The starting design is an 85-residue minibinder with three helices, and it lies against the ribonuclease VapC from Actinomycetes mainly through its second helix. The structures and binding outcomes described here are computed estimates, plausible but never measured.

Target sequence: MTICYLDTSAALKLLIEEAESDPLATWLTEQTANGLSLCSSFLLHTELYCAARRRRQLDMQSTASLLSGIELIDISREHLLNAARDTAGLRAADAIHLAVALNVRSDLLLTYDREMQQAALQRGLTVTAPR

Starting binder: SEQVKQMLKVHRDMKSKLQDISKEVEELDPGDEEERRIILAELKILPVAIQMYRQKIKNQGAPESVIKKHQDTEAKALKLLKEFQ

Computed backbone of the complex, before any changes:
């Protein structure tokens, strides 16, 4: 079973961005049909609902529908401490996502954020961003 | 069981969302390009979200009847998307 962690940038591509939305949707449909497991941090829940309340293009029902198919991992003190020790210069939210992705030993990180991609690769985590 | 009740609630919510989008499509002013873009984005994500959830609950051993309910709603969402594009 392949475990793929997706961050906020990937979720937003599905909900807002059209340029990469079709390749991402196609890739996810194929991979989940082949047994890919999707996970993220519960931080994603907060990020998407806060964004949905602020943006007309983000609708809460679509956000809830997307989140229902993703296993959301509770954030622990260990995740926060590991994120704080990260030396890649990531913003706090990104450092938490990376710390959770590493802690659950994800096989893939699905992200469109270049700094996340570079930080993950330095930690030996495979990155994907279907285009 | 409580897990099956939750799976059926998720199905009702997704079916309700599809019904809301269908009404938005019916009420769309042909010249309102911003509203059309919003509806198209909703129609593109909904079948993906249903398929992702269906696969998740299938891996959890959901009853075939519950899986079929999600499959039927997924198919209707894809049909509406195809017709709208």
């Amino acid at each position: 079973m392949t475990i793929c962690y997706l961050d906020t940038s990937a979720a937003l591509k599905l909900l807002i961005e059209e340029a990469e939305s079709d390749p991402l949707a196609t890739w996810l449909t194929e991979q989940t049909a082949n047994g890919l497991s999707l996970c993220s941090s519960f931080l994603l829940h907060t990020e998407l609902y806060c964004a949905a309340r602020r943006r007309r293009q983000l609708d809460m029902q679509s956000t809830a529908s997307l989140l229902s198919g993703i296993e959301l991992i509770d954030i622990s003190r260990e995740h926060l401490l590991n994120a704080a020790r990260d030396t890649a210069g990531l913003r706090a939210a990104d450092a938490i996502h990376l710390a959770v992705a590493l802690n659950v030993r994800s096989d893939l990180l699905l992200t469109y954020d270049r700094e996340m991609q570079q930080a993950a690769l330095q930690r030996g985590l495979t990155v994907t961003a279907p285009r | 069981s409580e897990q099956v009740k939750q799976m059926l609630k998720v199905h009702r919510d997704m079916k309700s969302k599809l019904q809301d989008i269908s009404k938005e499509v019916e009420e769309l002013d042909p010249g309102d390009e911003e509203e059309r873009r919003i509806i198209l984005a909703e129609l593109k994500i909904l079948p993906v979200a249903i398929q992702m959830y269906r696969q998740k609950i299938k891996n959890q051993g959901a009853p075939e009847s519950v899986i079929k309910k999600h499959q039927d709603t997924e198919a209707k969402a894809l049909k509406l998307l195809k017709e709208f594009q």

Along helix 2, the binder's Ile45 rests on the target's Leu14, and Met52 lies against the target's Leu38, Leu66, Gly69 and Ile70. Salt bridges join binder Glu34 and Glu35 to target Arg56, binder Lys44 to target Asp22, and binder Lys56 to target Glu71. Helix 1 contributes Met14 and Lys17. Each step is compared with the baseline, meaning the best design so far.

Under K17H, the interface is predicted to become stronger, and this variant becomes the baseline. On helix 1, lysine forms a salt bridge with the target's Asp59 and leans on Gln61. Histidine keeps the Gln61 contact, adds Ser62, and hydrogen bonds to Asp59 and Ser65. Its compact ring, able to donate and accept hydrogen bonds, probably suits this polar patch better.

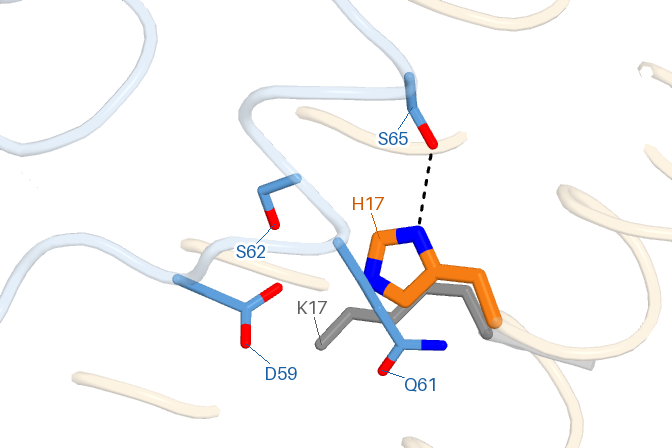
K17H, with the old side chain in gray, the new one in orange, and target Asp59, Gln61, Ser62 and Ser65 in blue. Throughout, dashed lines are the polar contacts of just the one model drawn; the text follows the consensus of the predictions, so the two can differ.

The binder is altered by A49E, and its modelled grip loosens greatly, so Ala49 stays. This helix 2 alanine sits against the target's Ser65. Glutamate also reaches Ser62 and Leu66, hydrogen bonding to the latter's backbone, while binder His17 loses its bond to Ser65. The cost of burying a charge likely outweighs the added contacts.

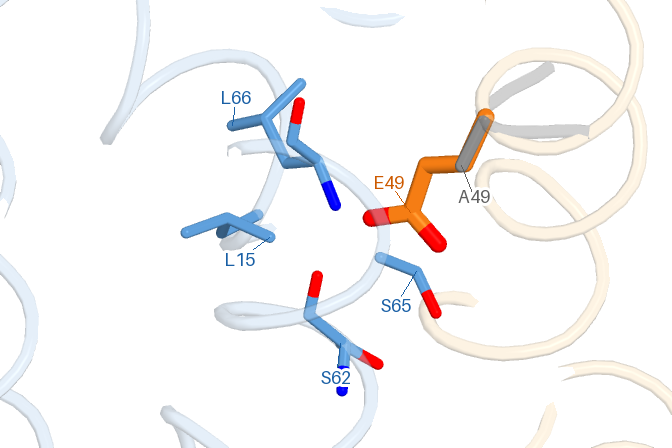
A49E beside target Leu15, Ser62, Ser65 and Leu66.

With I45L in place, predicted binding is stronger than for the baseline, and the substitution is kept. Isoleucine on helix 2 meets only the target's Leu14, whereas leucine also reaches Leu15, Ser62 and Leu66. The two side chains are the same size, so the gain seems to come from a shape that better fits this leucine cluster.

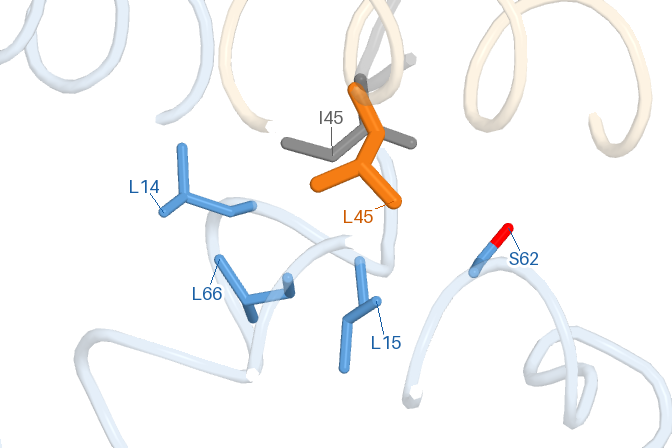
I45L among target Leu14, Leu15, Ser62 and Leu66.

The binder is changed by K44E and A49Y together. A large computed impairment follows, and neither is kept. Lys44 forms salt bridges with the target's Glu17 and Asp22, whereas glutamate finds no lasting partner. Tyr49 presses on the target's Ser62, Ser65 and Leu66 and hydrogen bonds to the Leu14 backbone. The binder shifts, losing contacts with target Arg56 and Gln57. Charge reversal, the bulky ring or both could be responsible.

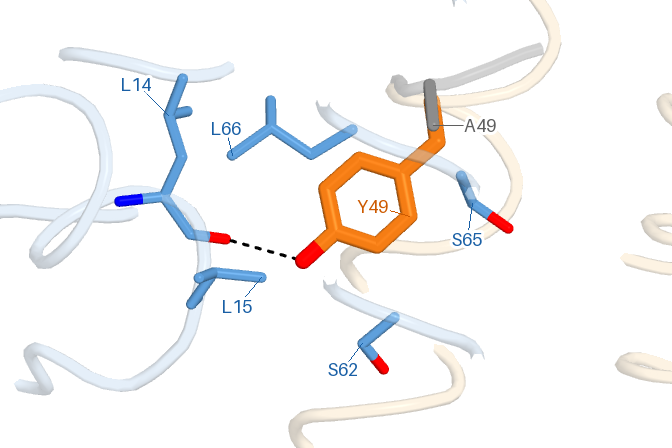
A49Y with target Leu14, Leu15, Ser62, Ser65 and Leu66.

Under D20Q, the interface is expected to be neither stronger nor weaker, so the baseline stands. Asp20 on helix 1 hydrogen bonds to the target's Gln61, which glutamine only grazes. That bond apparently contributes little.

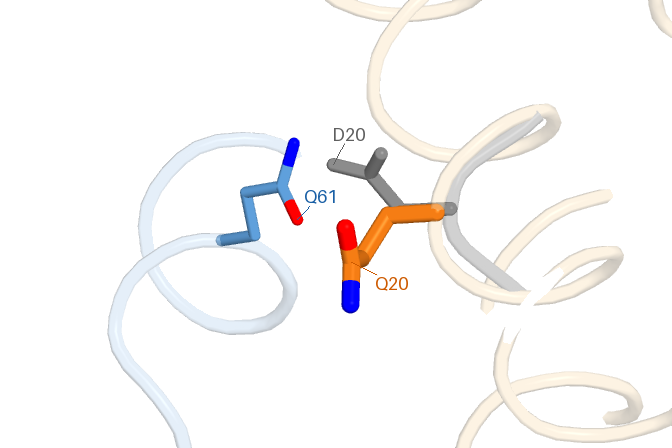
D20Q beside target Gln61.

The substitution E35R leaves the predicted grip much as it was and is set aside. Glu35, early in helix 2, pairs with the target's Arg56. Arginine makes no persistent contact, and binder Ile38 also loses touch with Arg56, which suggests that these contacts are dispensable.

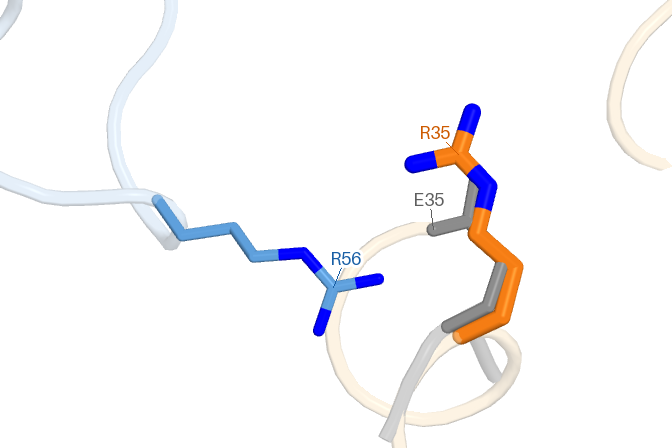
E35R near target Arg56.

With K82E in place, computed binding is about the same as for the baseline, which keeps Lys82. Neither side chain at this helix 3 position engages the target, so the charge reversal presumably goes unfelt.

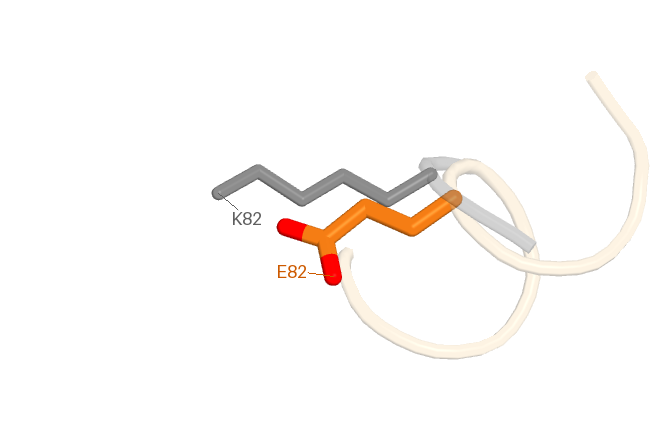
K82E, with no target residue near enough to be drawn.

The next step introduces E34Y, with no net effect predicted, and Glu34 stays. On helix 2, a salt bridge to the target's Arg56 gives way to a glancing contact with Gln57. Like its neighbour Glu35, this glutamate appears individually replaceable.

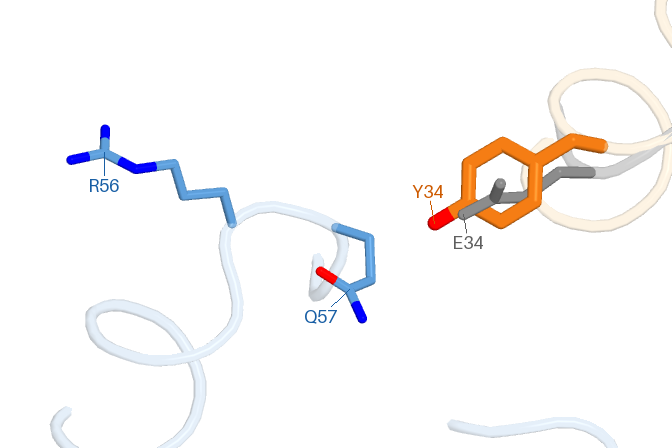
E34Y near target Arg56 and Gln57.

Under I38L, the modelled interface is about as strong as before, and the baseline is unchanged. Isoleucine on helix 2 rests on the target's Arg56 and Gln57. Leucine retains only Gln57, and binder Glu34 loses its salt bridge. The exchange that helps at position 45 brings nothing here, perhaps because the surroundings are polar.

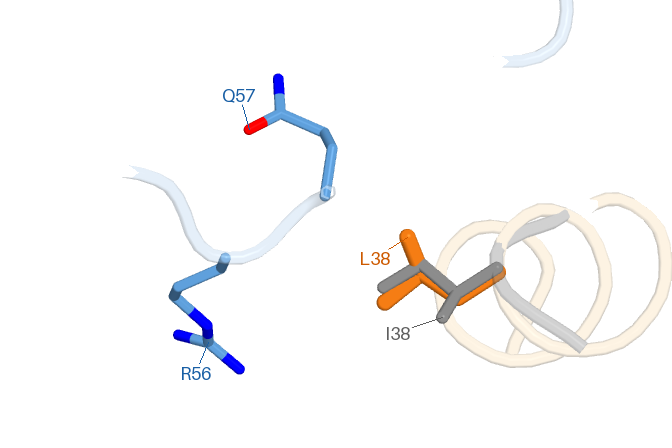
I38L beside target Arg56 and Gln57.

The binder is altered by M14F, and its expected grip holds level, so Met14 remains. Both side chains reach from helix 1 to the target's Ser65, and the aromatic ring finds no additional partner.

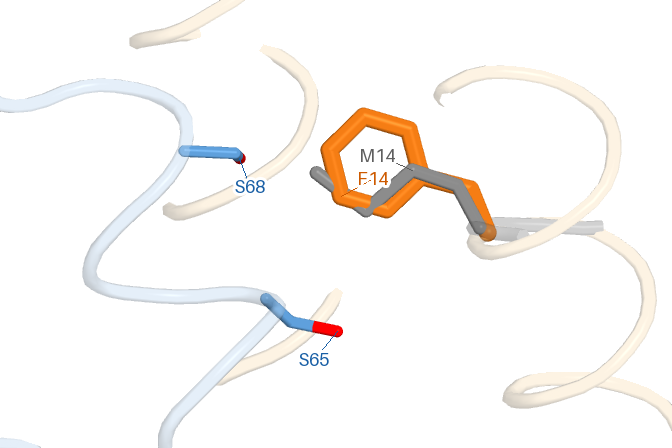
M14F with target Ser65 and Ser68.

With A49L in place, predicted binding roughly matches the baseline, and alanine is retained. Leucine adds contacts with the target's Ser62 and Leu66, but the binder loses the His17 bond to Ser65 and both salt bridges to Arg56. Gains and losses may cancel. Since leucine is tolerated, size alone is unlikely to explain the glutamate result.

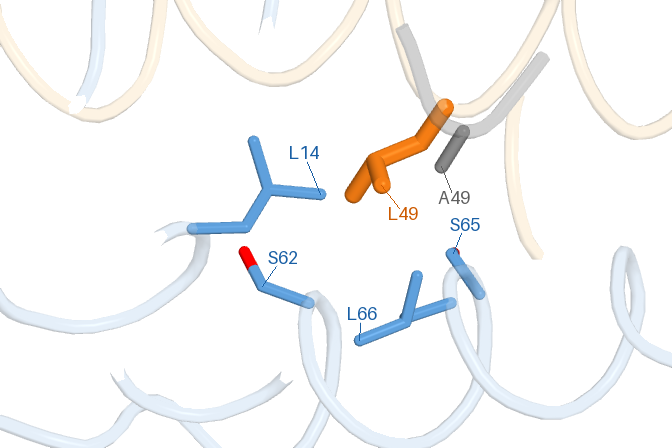
A49L among target Leu14, Ser62, Ser65 and Leu66.

The binder is changed by E42A, with no net computed effect, and the substitution is not kept. Glu42 on helix 2 lies near the target's Asp59, another negative charge. Alanine removes that pairing and only brushes Asp59 and Ser62. Relieving the repulsion seems insufficient by itself.

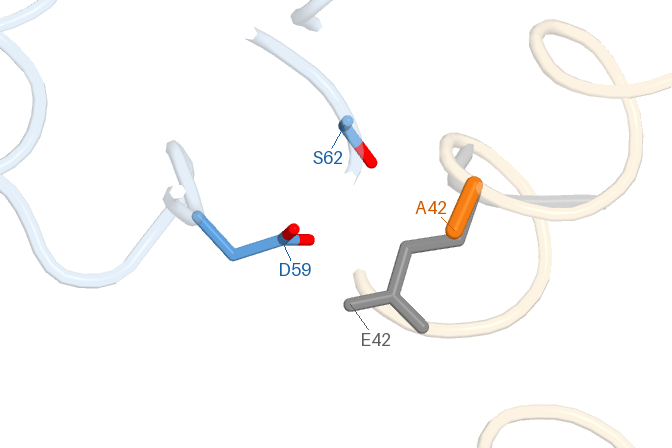
E42A near target Asp59 and Ser62.

Under E42V and A49P together, the interface is predicted to become far weaker, and both are dropped. Val42 has no stable contact, while Pro49 lies against the target's Ser65 and Leu66. Binder His17 loses its bond to Ser65, and Ile38 leaves the target's Arg56 and Gln57. Proline is the likelier cause, since it lacks the backbone hydrogen that a helix needs, but this step does not separate the two.

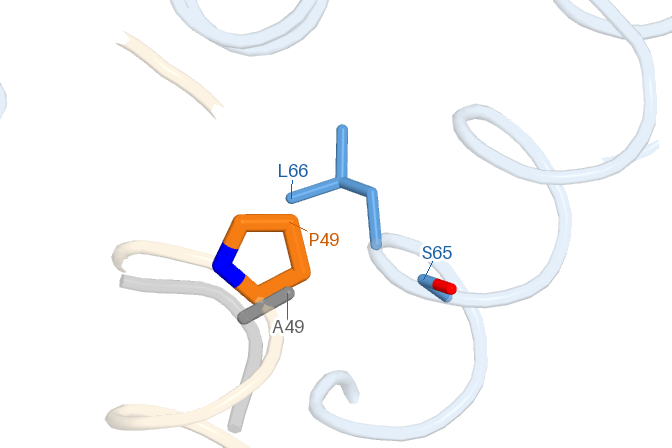
A49P beside target Ser65 and Leu66.

The binder is altered by E42K and E74R. Its modelled grip tightens, and both enter the baseline. Lys42 puts a positive charge near the target's Asp59, though it only skims that residue and Ser62. Arg74 on helix 3 makes faint contact with the target's Thr29, where glutamate has no steady partner, and binder Val48 gains a contact with target Leu28. These light contacts hardly explain the gain. A better charge match with the acidic target is plausible, but neither substitution can be credited alone.

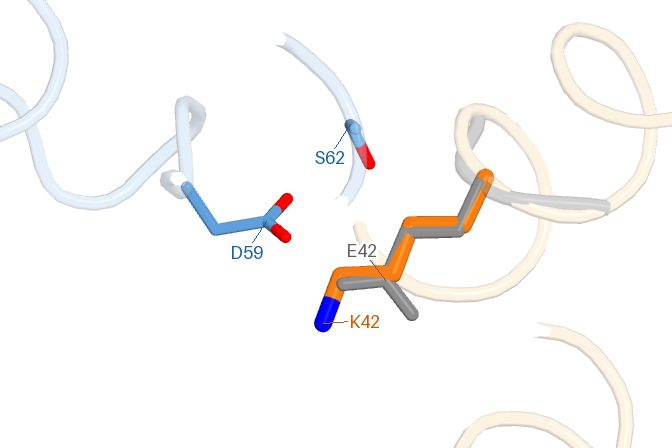
E42K near target Asp59 and Ser62.

With N59Y in place, binding is expected to be about the same as for the baseline, which keeps Asn59. Late in helix 2, asparagine lightly touches the target's Met1, Gly35 and Ser37. Tyrosine settles on Met1, a terminal residue that may be too mobile to offer much support.

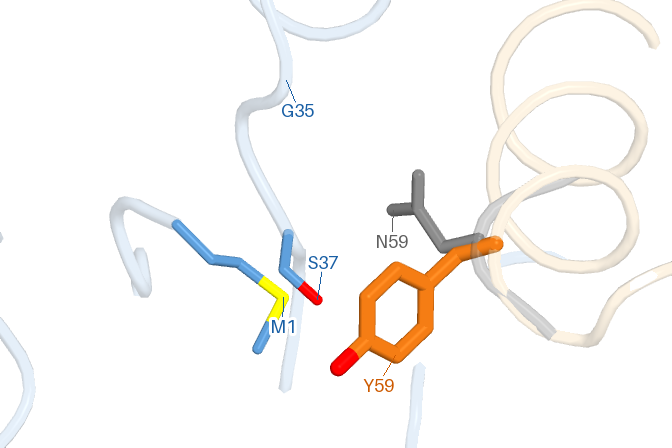
N59Y with target Met1, Gly35 and Ser37.

The binder is changed by A41K, with no net effect on predicted binding, so Ala41 stays. From helix 2, alanine scarcely reaches the target's Leu14, Leu15 and Glu17. Lysine lies against these and Ile16, hydrogen bonding to Ser21 and the backbones of Lys13 and Leu14, while binder Lys44 loses its packing against Glu17. The cost of confining a flexible, charged side chain may offset the new contacts.

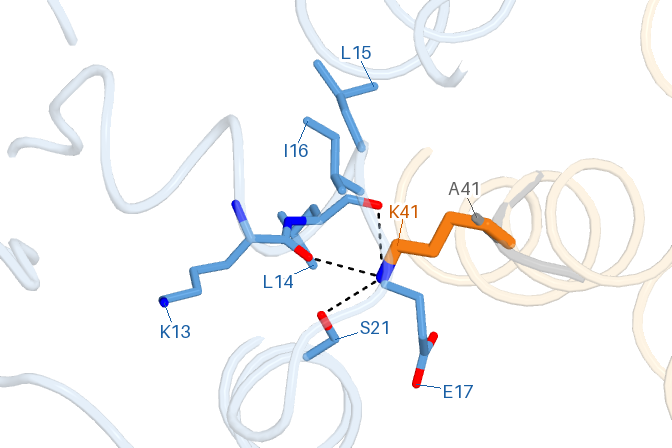
A41K among target Lys13, Leu14, Leu15, Ile16, Glu17 and Ser21.

The best design overall carries K17H, E42K, I45L and E74R. It is predicted to bind far better than the start, and its interface is modelled with confidence.

Final binder: SEQVKQMLKVHRDMKSHLQDISKEVEELDPGDEEERRIILAKLKLLPVAIQMYRQKIKNQGAPESVIKKHQDTRAKALKLLKEFQ

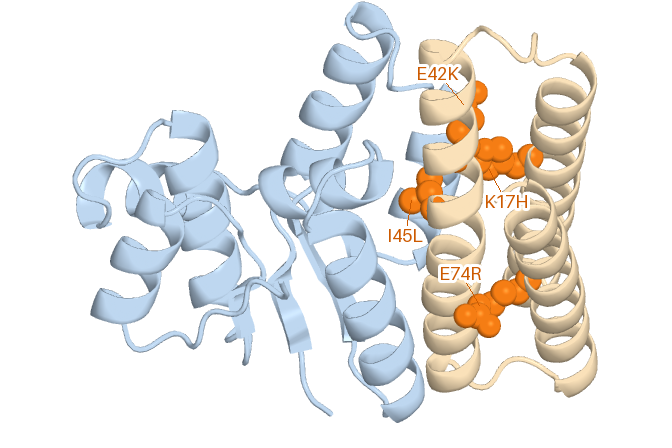
The whole final complex, with the target in pale blue, the binder in pale orange and the side chains that differ from the start as orange spheres.

For this target, the predictions favor a binder whose second helix presents a nonpolar centre: leucine at 45 against the target's Leu14, Leu15 and Leu66, and alanine at 49, where leucine is tolerated without benefit. On helix 1 they favor histidine at 17, facing the target's Gln61, Ser62 and Ser65. They also prefer Lys42 and Arg74, as a pair, over glutamates. The binder's Val48, Gln51, Met52, Tyr53, Gln55 and Lys56 supply much of the remaining modelled interface, although no step tests them, and Lys44 complements the target's Glu17 and Asp22.

The single substitutions tried at binder positions 14, 20, 34, 35, 38, 41, 59 and 82 make little predicted difference, even where they add contacts. The choices to avoid are glutamate at 49 and, on the less certain evidence of paired substitutions, tyrosine or proline at 49 and a negative charge at 44.